# Swaps in a nanobody against a glutaredoxin domain-containing protein

The target is a glutaredoxin domain-containing protein from a Vulcanimicrobiota bacterium.

Target sequence: MEETTIYTKPGCPYCAAAMDDFRTRKVAFRQVDVQHDLTAREEMRRLSGGLRVPTIVHPDGKVDVGFDGF

Starting nanobody, numbered sequentially: EVQLVESGGGLVQPGGSLRLSCVGSGRTLSDMLLGWYRQAPGQEPEFLARISVRGRTTYADSVKGRFTISRDLAKSTVYLQMDYLKPEDTAVYYCNAYARGRPAPAWGQGTQVTVSS

Predicted starting complex, target first:
């Protein structure tokens, strides 16, 4: 992966906070809605071991589940 | 629907301390993600600190060790204790709140902090 990917659901406050943090720190990212994209939801499940959002995949492949411990 | 009002700003000498307060009304803060940001003229807003619904805190590297976020949910208030203040901390300080189901956070109107001798 060449940029940060954040898996999100609509209305998730921690997802919103994570994306605002990326914008403030000028981190390029793409958002993937896992509520309406079932293929992406399964990919997130494989990467993170679950369905918890946000799930953040860094360019080096590191996966962070949650934002600020959530 | 939540309204936030910051206070506690002012003029302080370098090395001094201030405690900012952010009072919420219209809705409880207990289920919200709460944060502090600052903005100097001509600059983009800077994240400073965040406290999660369960009380976990996160800090920007620029303030880690000097600033402490806390909250008193019974008083619907979030605080920012600022120690060892430097001239570069001069800015308008804002609190915000992210609520479930809302696409954007609520913001306060800001409080000015000026660090100068």

All structures and binding changes here are computed predictions, not measurements.

## Thr58Arg/Ala99Lys/Pro103Asp

With Thr58Arg/Ala99Lys/Pro103Asp, the nanobody is a poorer predicted binder than the starting design, which remains the incumbent. The swaps add charges to its binding loops CDR2 and CDR3, but neither design is placed reliably enough for contacts to explain the loss.

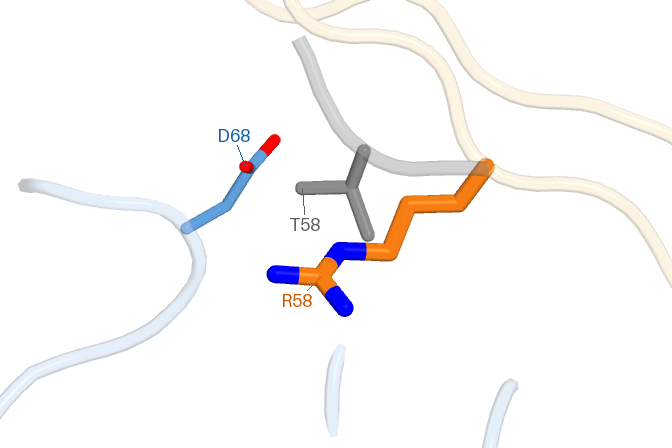
Thr58Arg beside target Asp68, with the old side chain gray, the new one orange and the target blue. These views use one predicted model apiece and draw its polar contacts as dashes; the discussion ignores those that don't recur across predictions.

## Thr58Arg/Ala99Lys

Thr58Arg/Ala99Lys also weakens predicted binding. The loss therefore does not require the aspartate at binder position 103, although no dependable pose shows which added positive charge matters.

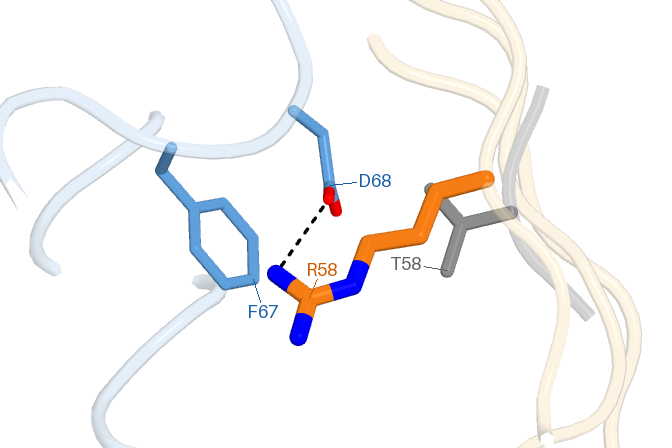
Thr58Arg with target Phe67 and Asp68.

## Ala99Lys/Arg102Phe/Pro103Asp

The modelled interaction gets weaker with Ala99Lys/Arg102Phe/Pro103Asp, all in CDR3. Placement is again uncertain, but suspicion falls on binder Lys99, which every variant so far shares.

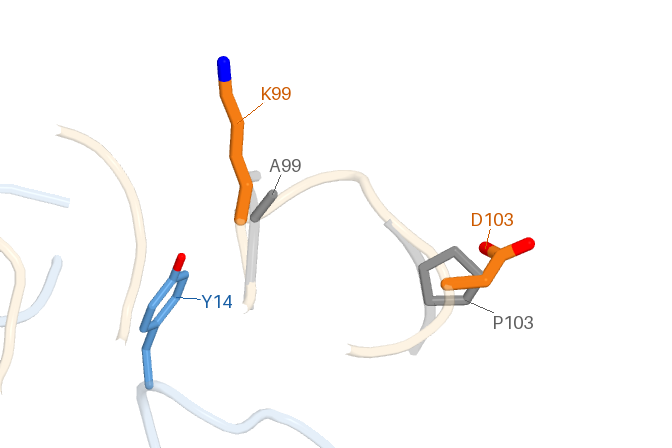
Ala99Lys/Pro103Asp with target Tyr14, the old binder superposed on the new pose.

## Ser52Gly/Arg54Ser

Ser52Gly/Arg54Ser leaves predicted binding essentially unchanged. Trimming these CDR2 side chains yields no well-defined complex, and the incumbent stays.

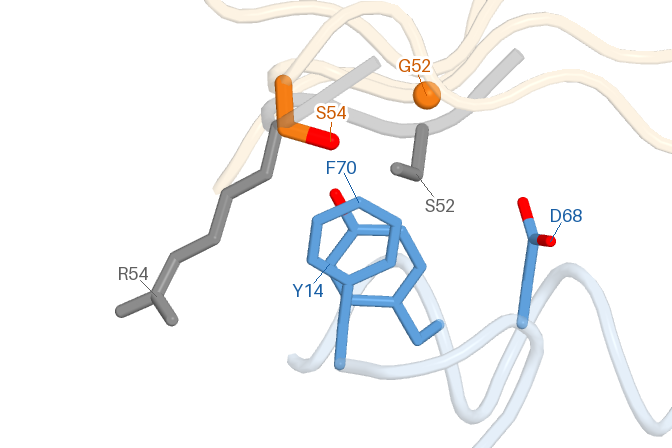
Ser52Gly/Arg54Ser with target Tyr14, Asp68 and Phe70.

## Val53Ile/Tyr98Arg

Val53Ile/Tyr98Arg makes a poorer predicted binder. It enlarges a branched CDR2 residue and trades a CDR3 aromatic ring for a positive charge, with no trustworthy contacts to explain the result.

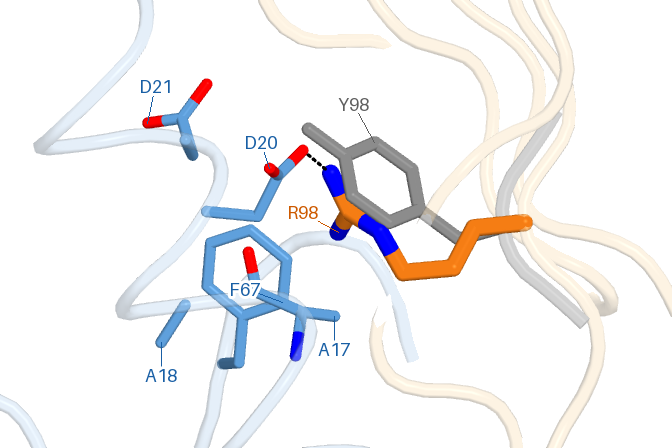
Tyr98Arg with target Ala17, Ala18, Asp20, Asp21 and Phe67, the old binder superposed on the new pose.

## Val53Leu/Arg56Gly

Predicted binding is stronger with Val53Leu/Arg56Gly, and this CDR2 variant becomes the incumbent. A credible pose now emerges: binder Leu53 packs against target Tyr14 and makes a backbone hydrogen bond to it, while binder Gly56 grazes target Phe70. Leucine may fit the aromatic ring better than the shorter valine, and glycine may remove an awkward charged side chain near a nonpolar surface. Neither swap is tested alone.

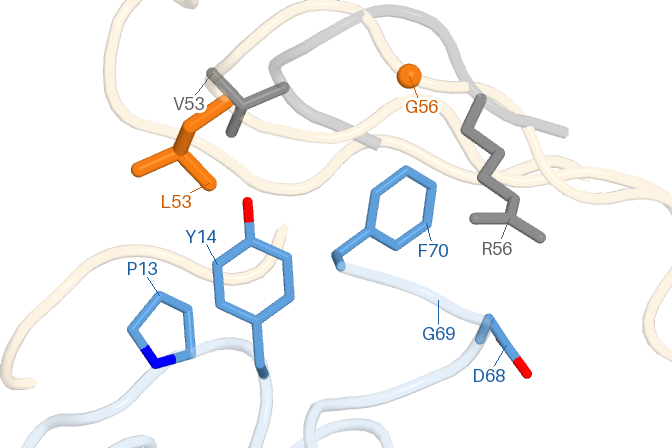
Val53Leu/Arg56Gly with target Pro13, Tyr14, Asp68, Gly69 and Phe70.

## Ala99Lys/Arg102Phe

Ala99Lys/Arg102Phe makes the modelled interaction much weaker. In the incumbent, Ala99 lightly touches target Pro13 and Arg102 has no lasting contact; the variant has no reliable pose. A long, charged lysine may be hard to accommodate at position 99, consistent with the earlier losses.

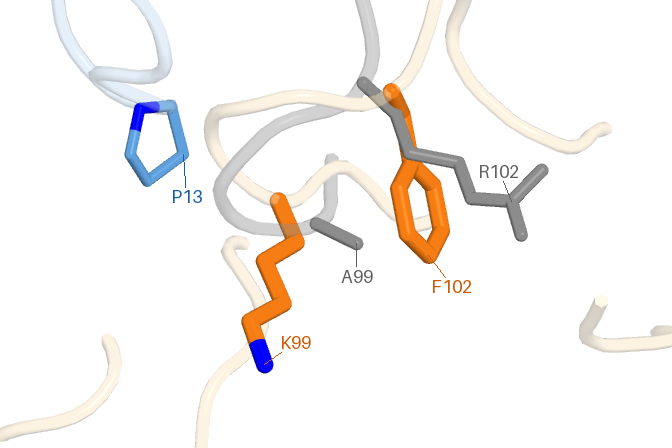
Ala99Lys/Arg102Phe with target Pro13, the variant superposed on the earlier pose.

## Leu33Ile/Arg100Leu

Leu33Ile/Arg100Leu gives a far poorer predicted binder. Beforehand, Leu33 in CDR1 rests against target Pro13 and Tyr14, and Arg100 in CDR3 brushes target Gly11 and Pro13; afterwards, placement is uncertain. Isoleucine branches nearer the backbone than leucine and may fit those rings badly, though losing the arginine could also matter.

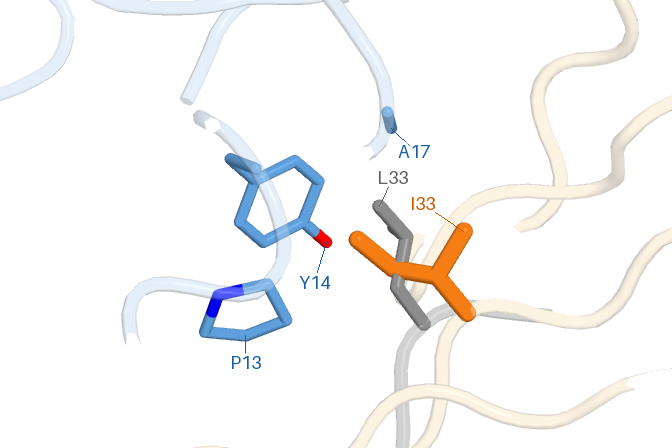
Leu33Ile with target Pro13, Tyr14 and Ala17.

## Arg54Leu/Arg100Asn

With Arg54Leu/Arg100Asn, predicted binding is weaker. Both binder arginines make only glancing contacts in the incumbent, Arg54 with target Tyr14 and Arg100 with target Gly11 and Pro13. These hardly explain why the variant lacks a settled pose.

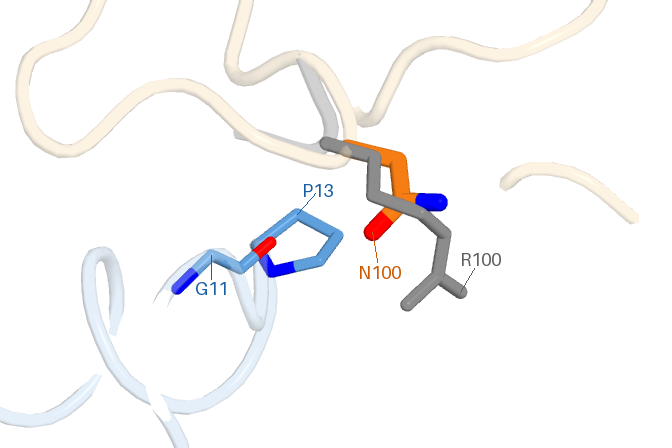
Arg100Asn with target Gly11 and Pro13.

## Gly101Ile/Pro105Leu

Gly101Ile/Pro105Leu sharply weakens the modelled interaction. The incumbent's Gly101 forms a backbone-to-backbone hydrogen bond with target Gly11, and its Pro105 skims target Asp20. Glycine permits unusual backbone angles and proline restricts them, so replacing both may reshape CDR3, although the new contacts cannot be assigned.

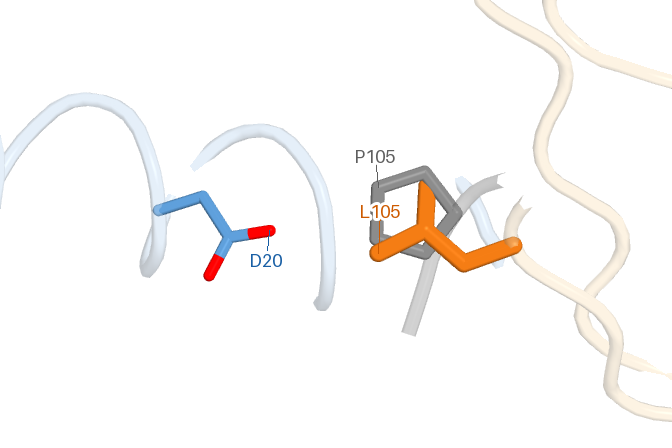
Pro105Leu with target Asp20, the variant superposed on the earlier pose.

## Ser52Pro/Arg100Met/Gly101Phe

The Ser52Pro/Arg100Met/Gly101Phe variant is a poorer predicted binder, with no clear pose. Proline may distort CDR2 where binder Ser52 nestles against target Tyr14 and Phe70. The other swaps may disturb the CDR3 backbone bond to target Gly11.

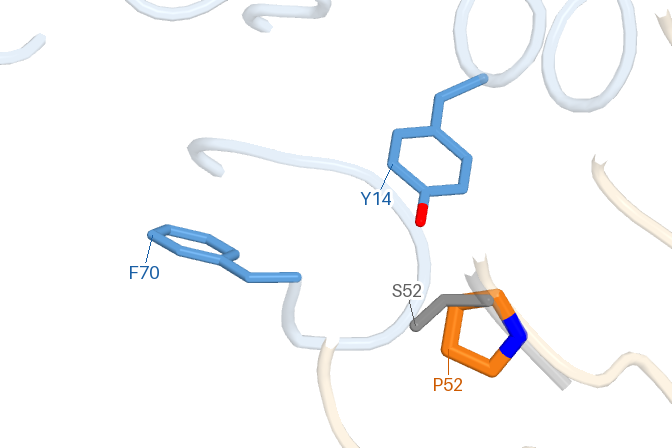
Ser52Pro with target Tyr14 and Phe70.

## Leu33Phe/Thr58Pro

Predicted binding is much weaker with Leu33Phe/Thr58Pro, and the pose becomes doubtful. The incumbent's Thr58 packs against target Asp68 and hydrogen-bonds to its backbone, whereas proline cannot donate a hydrogen bond. Phenylalanine may also crowd the space that binder Leu33 fills beside target Pro13 and Tyr14.

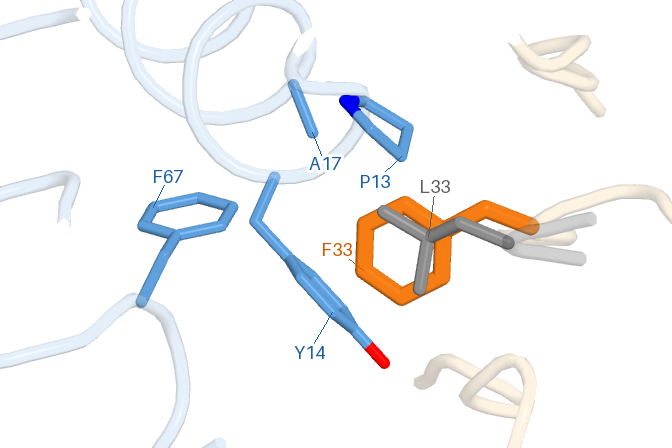
Leu33Phe with target Pro13, Tyr14, Ala17 and Phe67.

## Arg50Ser/Leu53Trp/Arg54Lys

Arg50Ser/Leu53Trp/Arg54Lys produces a much poorer predicted binder that cannot be placed reliably. In the incumbent's CDR2, Arg50 lies against target Phe67 and forms a salt bridge with target Asp68. Serine has neither the reach nor the charge for this, and tryptophan may be too bulky beside target Tyr14.

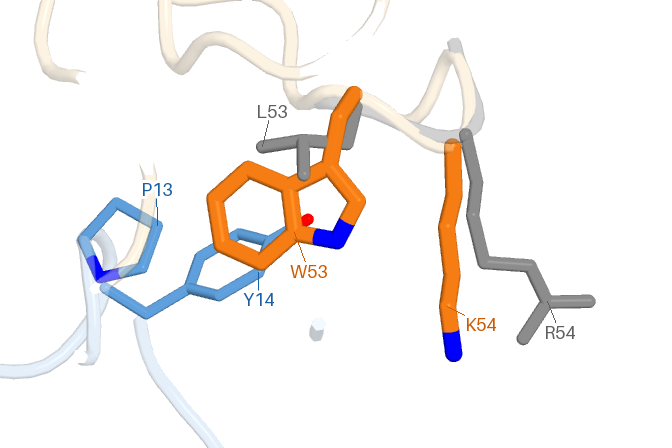
Leu53Trp/Arg54Lys with target Pro13 and Tyr14, the variant superposed on the earlier pose.

## Leu53Trp/Gly56Asn/Pro103Ala

The modelled interaction gets far weaker with Leu53Trp/Gly56Asn/Pro103Ala. The replaced residues meet target Tyr14, Phe70 and Ala16 respectively, the last two only lightly, and the variant's contacts are unresolved. A second large loss involving binder Trp53 suggests, without proving, that it is oversized.

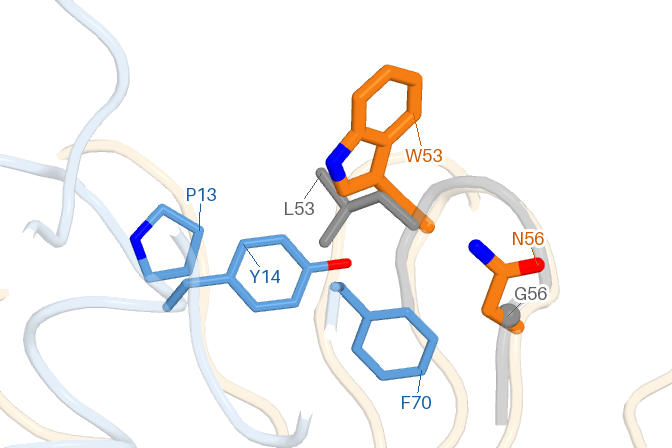
Leu53Trp/Gly56Asn with target Pro13, Tyr14 and Phe70.

## Ser52Asn/Gly56Asn

Ser52Asn/Gly56Asn weakens predicted binding and leaves the pose uncertain. Binder Ser52 sits against target Tyr14 and Phe70, and binder Gly56 just reaches the latter. Larger polar amides plausibly suit this aromatic patch less well.

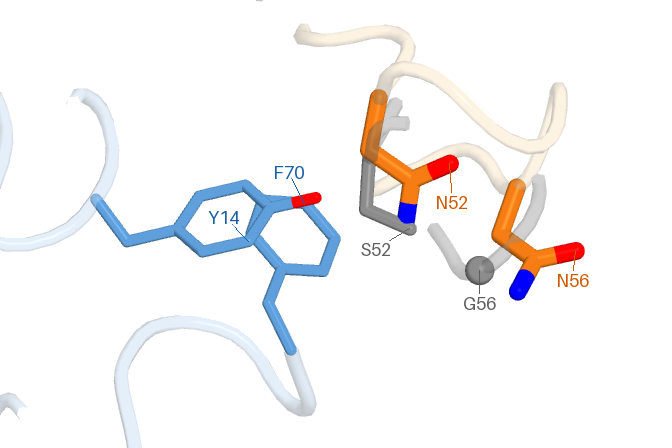
Ser52Asn/Gly56Asn with target Tyr14 and Phe70.

## Arg50His/Thr58Lys/Tyr98Glu

With Arg50His/Thr58Lys/Tyr98Glu, the nanobody is a far poorer predicted binder and has no dependable pose. The incumbent's Tyr98 covers target Pro13, Ala16, Ala17 and Asp20, hydrogen-bonding to the last. Glutamate lacks the ring and could repel that aspartate. The other swaps alter both binder partners of target Asp68, probably sacrificing the salt bridge.

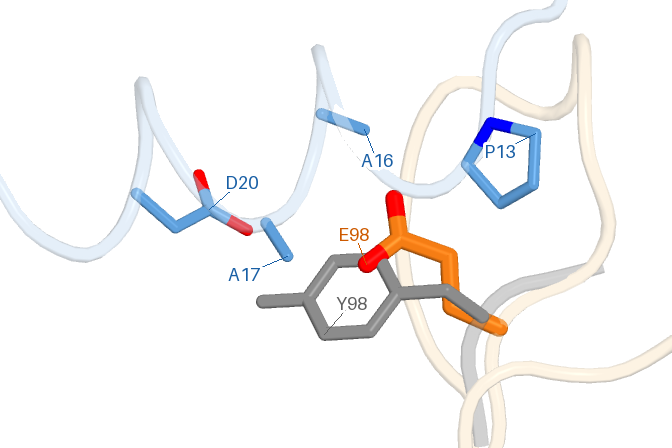
Tyr98Glu with target Pro13, Ala16, Ala17 and Asp20, the variant superposed on the earlier pose.

## Thr58Arg/Pro103Asp

Thr58Arg/Pro103Asp gives a better predicted binder and a new incumbent. Binder Arg58 loses threonine's hydrogen bond to the backbone of target Asp68, but packs against both that residue and target Phe70. Binder Asp103 exchanges proline's faint contact with target Ala16 for a hydrogen bond to the backbone of target Gly11. Either could contribute. Their earlier losses may reflect the accompanying Ala99Lys or the absence of Val53Leu/Arg56Gly.

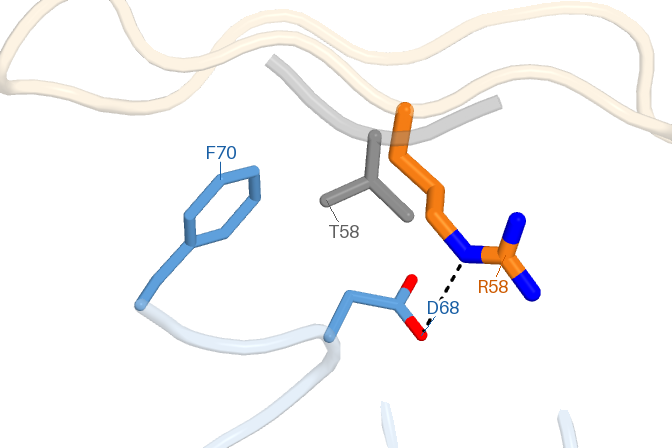
Thr58Arg with target Asp68 and Phe70.

## Leu29Ile/Met32Ser/Arg102Phe

Predicted binding is much stronger with Leu29Ile/Met32Ser/Arg102Phe, and the swaps are kept. Their own contacts do not explain the gain: CDR1 positions 29 and 32 have no persistent target contact before or after, and binder position 102 still only brushes target Gly11.

Elsewhere, binder Leu33 leaves target Pro13 and gains target Phe67, while binder Leu53 picks up target Pro13. This repacking suggests an indirect effect through loop shape.

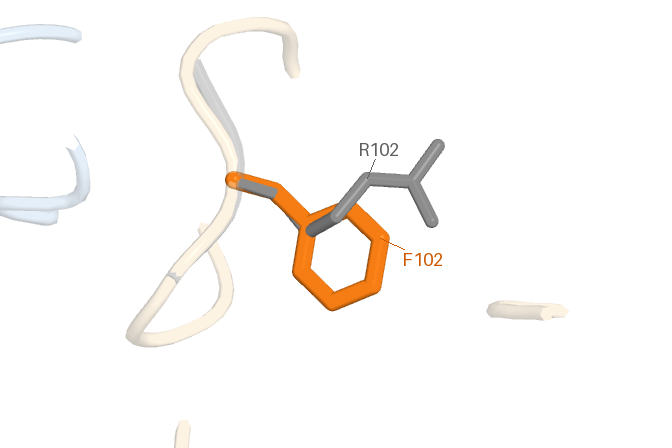
Arg102Phe, with no target residue near enough to draw.

## What the target wants from a binder

The best design combines Leu29Ile/Met32Ser/Val53Leu/Arg56Gly/Thr58Arg/Arg102Phe/Pro103Asp. It is a far better predicted binder than the start, with an interface modelled at moderate confidence.

Final sequence: EVQLVESGGGLVQPGGSLRLSCVGSGRTISDSLLGWYRQAPGQEPEFLARISLRGGTRYADSVKGRFTISRDLAKSTVYLQMDYLKPEDTAVYYCNAYARGFDAPAWGQGTQVTVSS

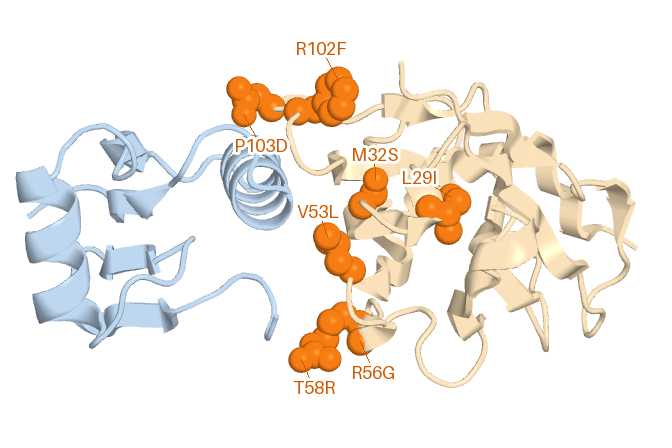
The final complex, with the target pale blue, the binder pale orange and side chains that differ from the start as orange spheres.

The predictions favor medium-sized aliphatic side chains against the target's rings. Binder Leu33 meets target Tyr14, Phe67 and Phe70, while binder Leu53 packs against target Pro13 and Tyr14 and keeps its backbone hydrogen bond. Nearby, small residues appear to suit the binder, as with Ser52 and Gly56.

At the target loop carrying Asp68, they favor long, positive side chains. Binder Arg50 supplies the salt bridge, binder Arg58 hydrogen-bonds to that aspartate's backbone in the final model, and both lie against target Phe70.

In CDR3, they favor Tyr98, an aromatic residue able to cover the target helix and hydrogen-bond to its Asp20. Flexible Gly101 and the short, polar Asp103 tie the binder to the backbone of target Gly11.

The predictions argue against lysine at binder position 99, tryptophan at 53, asparagine at 56, proline at 52 or 58, bulk at 101, and replacing Leu33, Arg50, Tyr98 or Arg100. Because every variant combines swaps, these preferences for single positions remain inferences.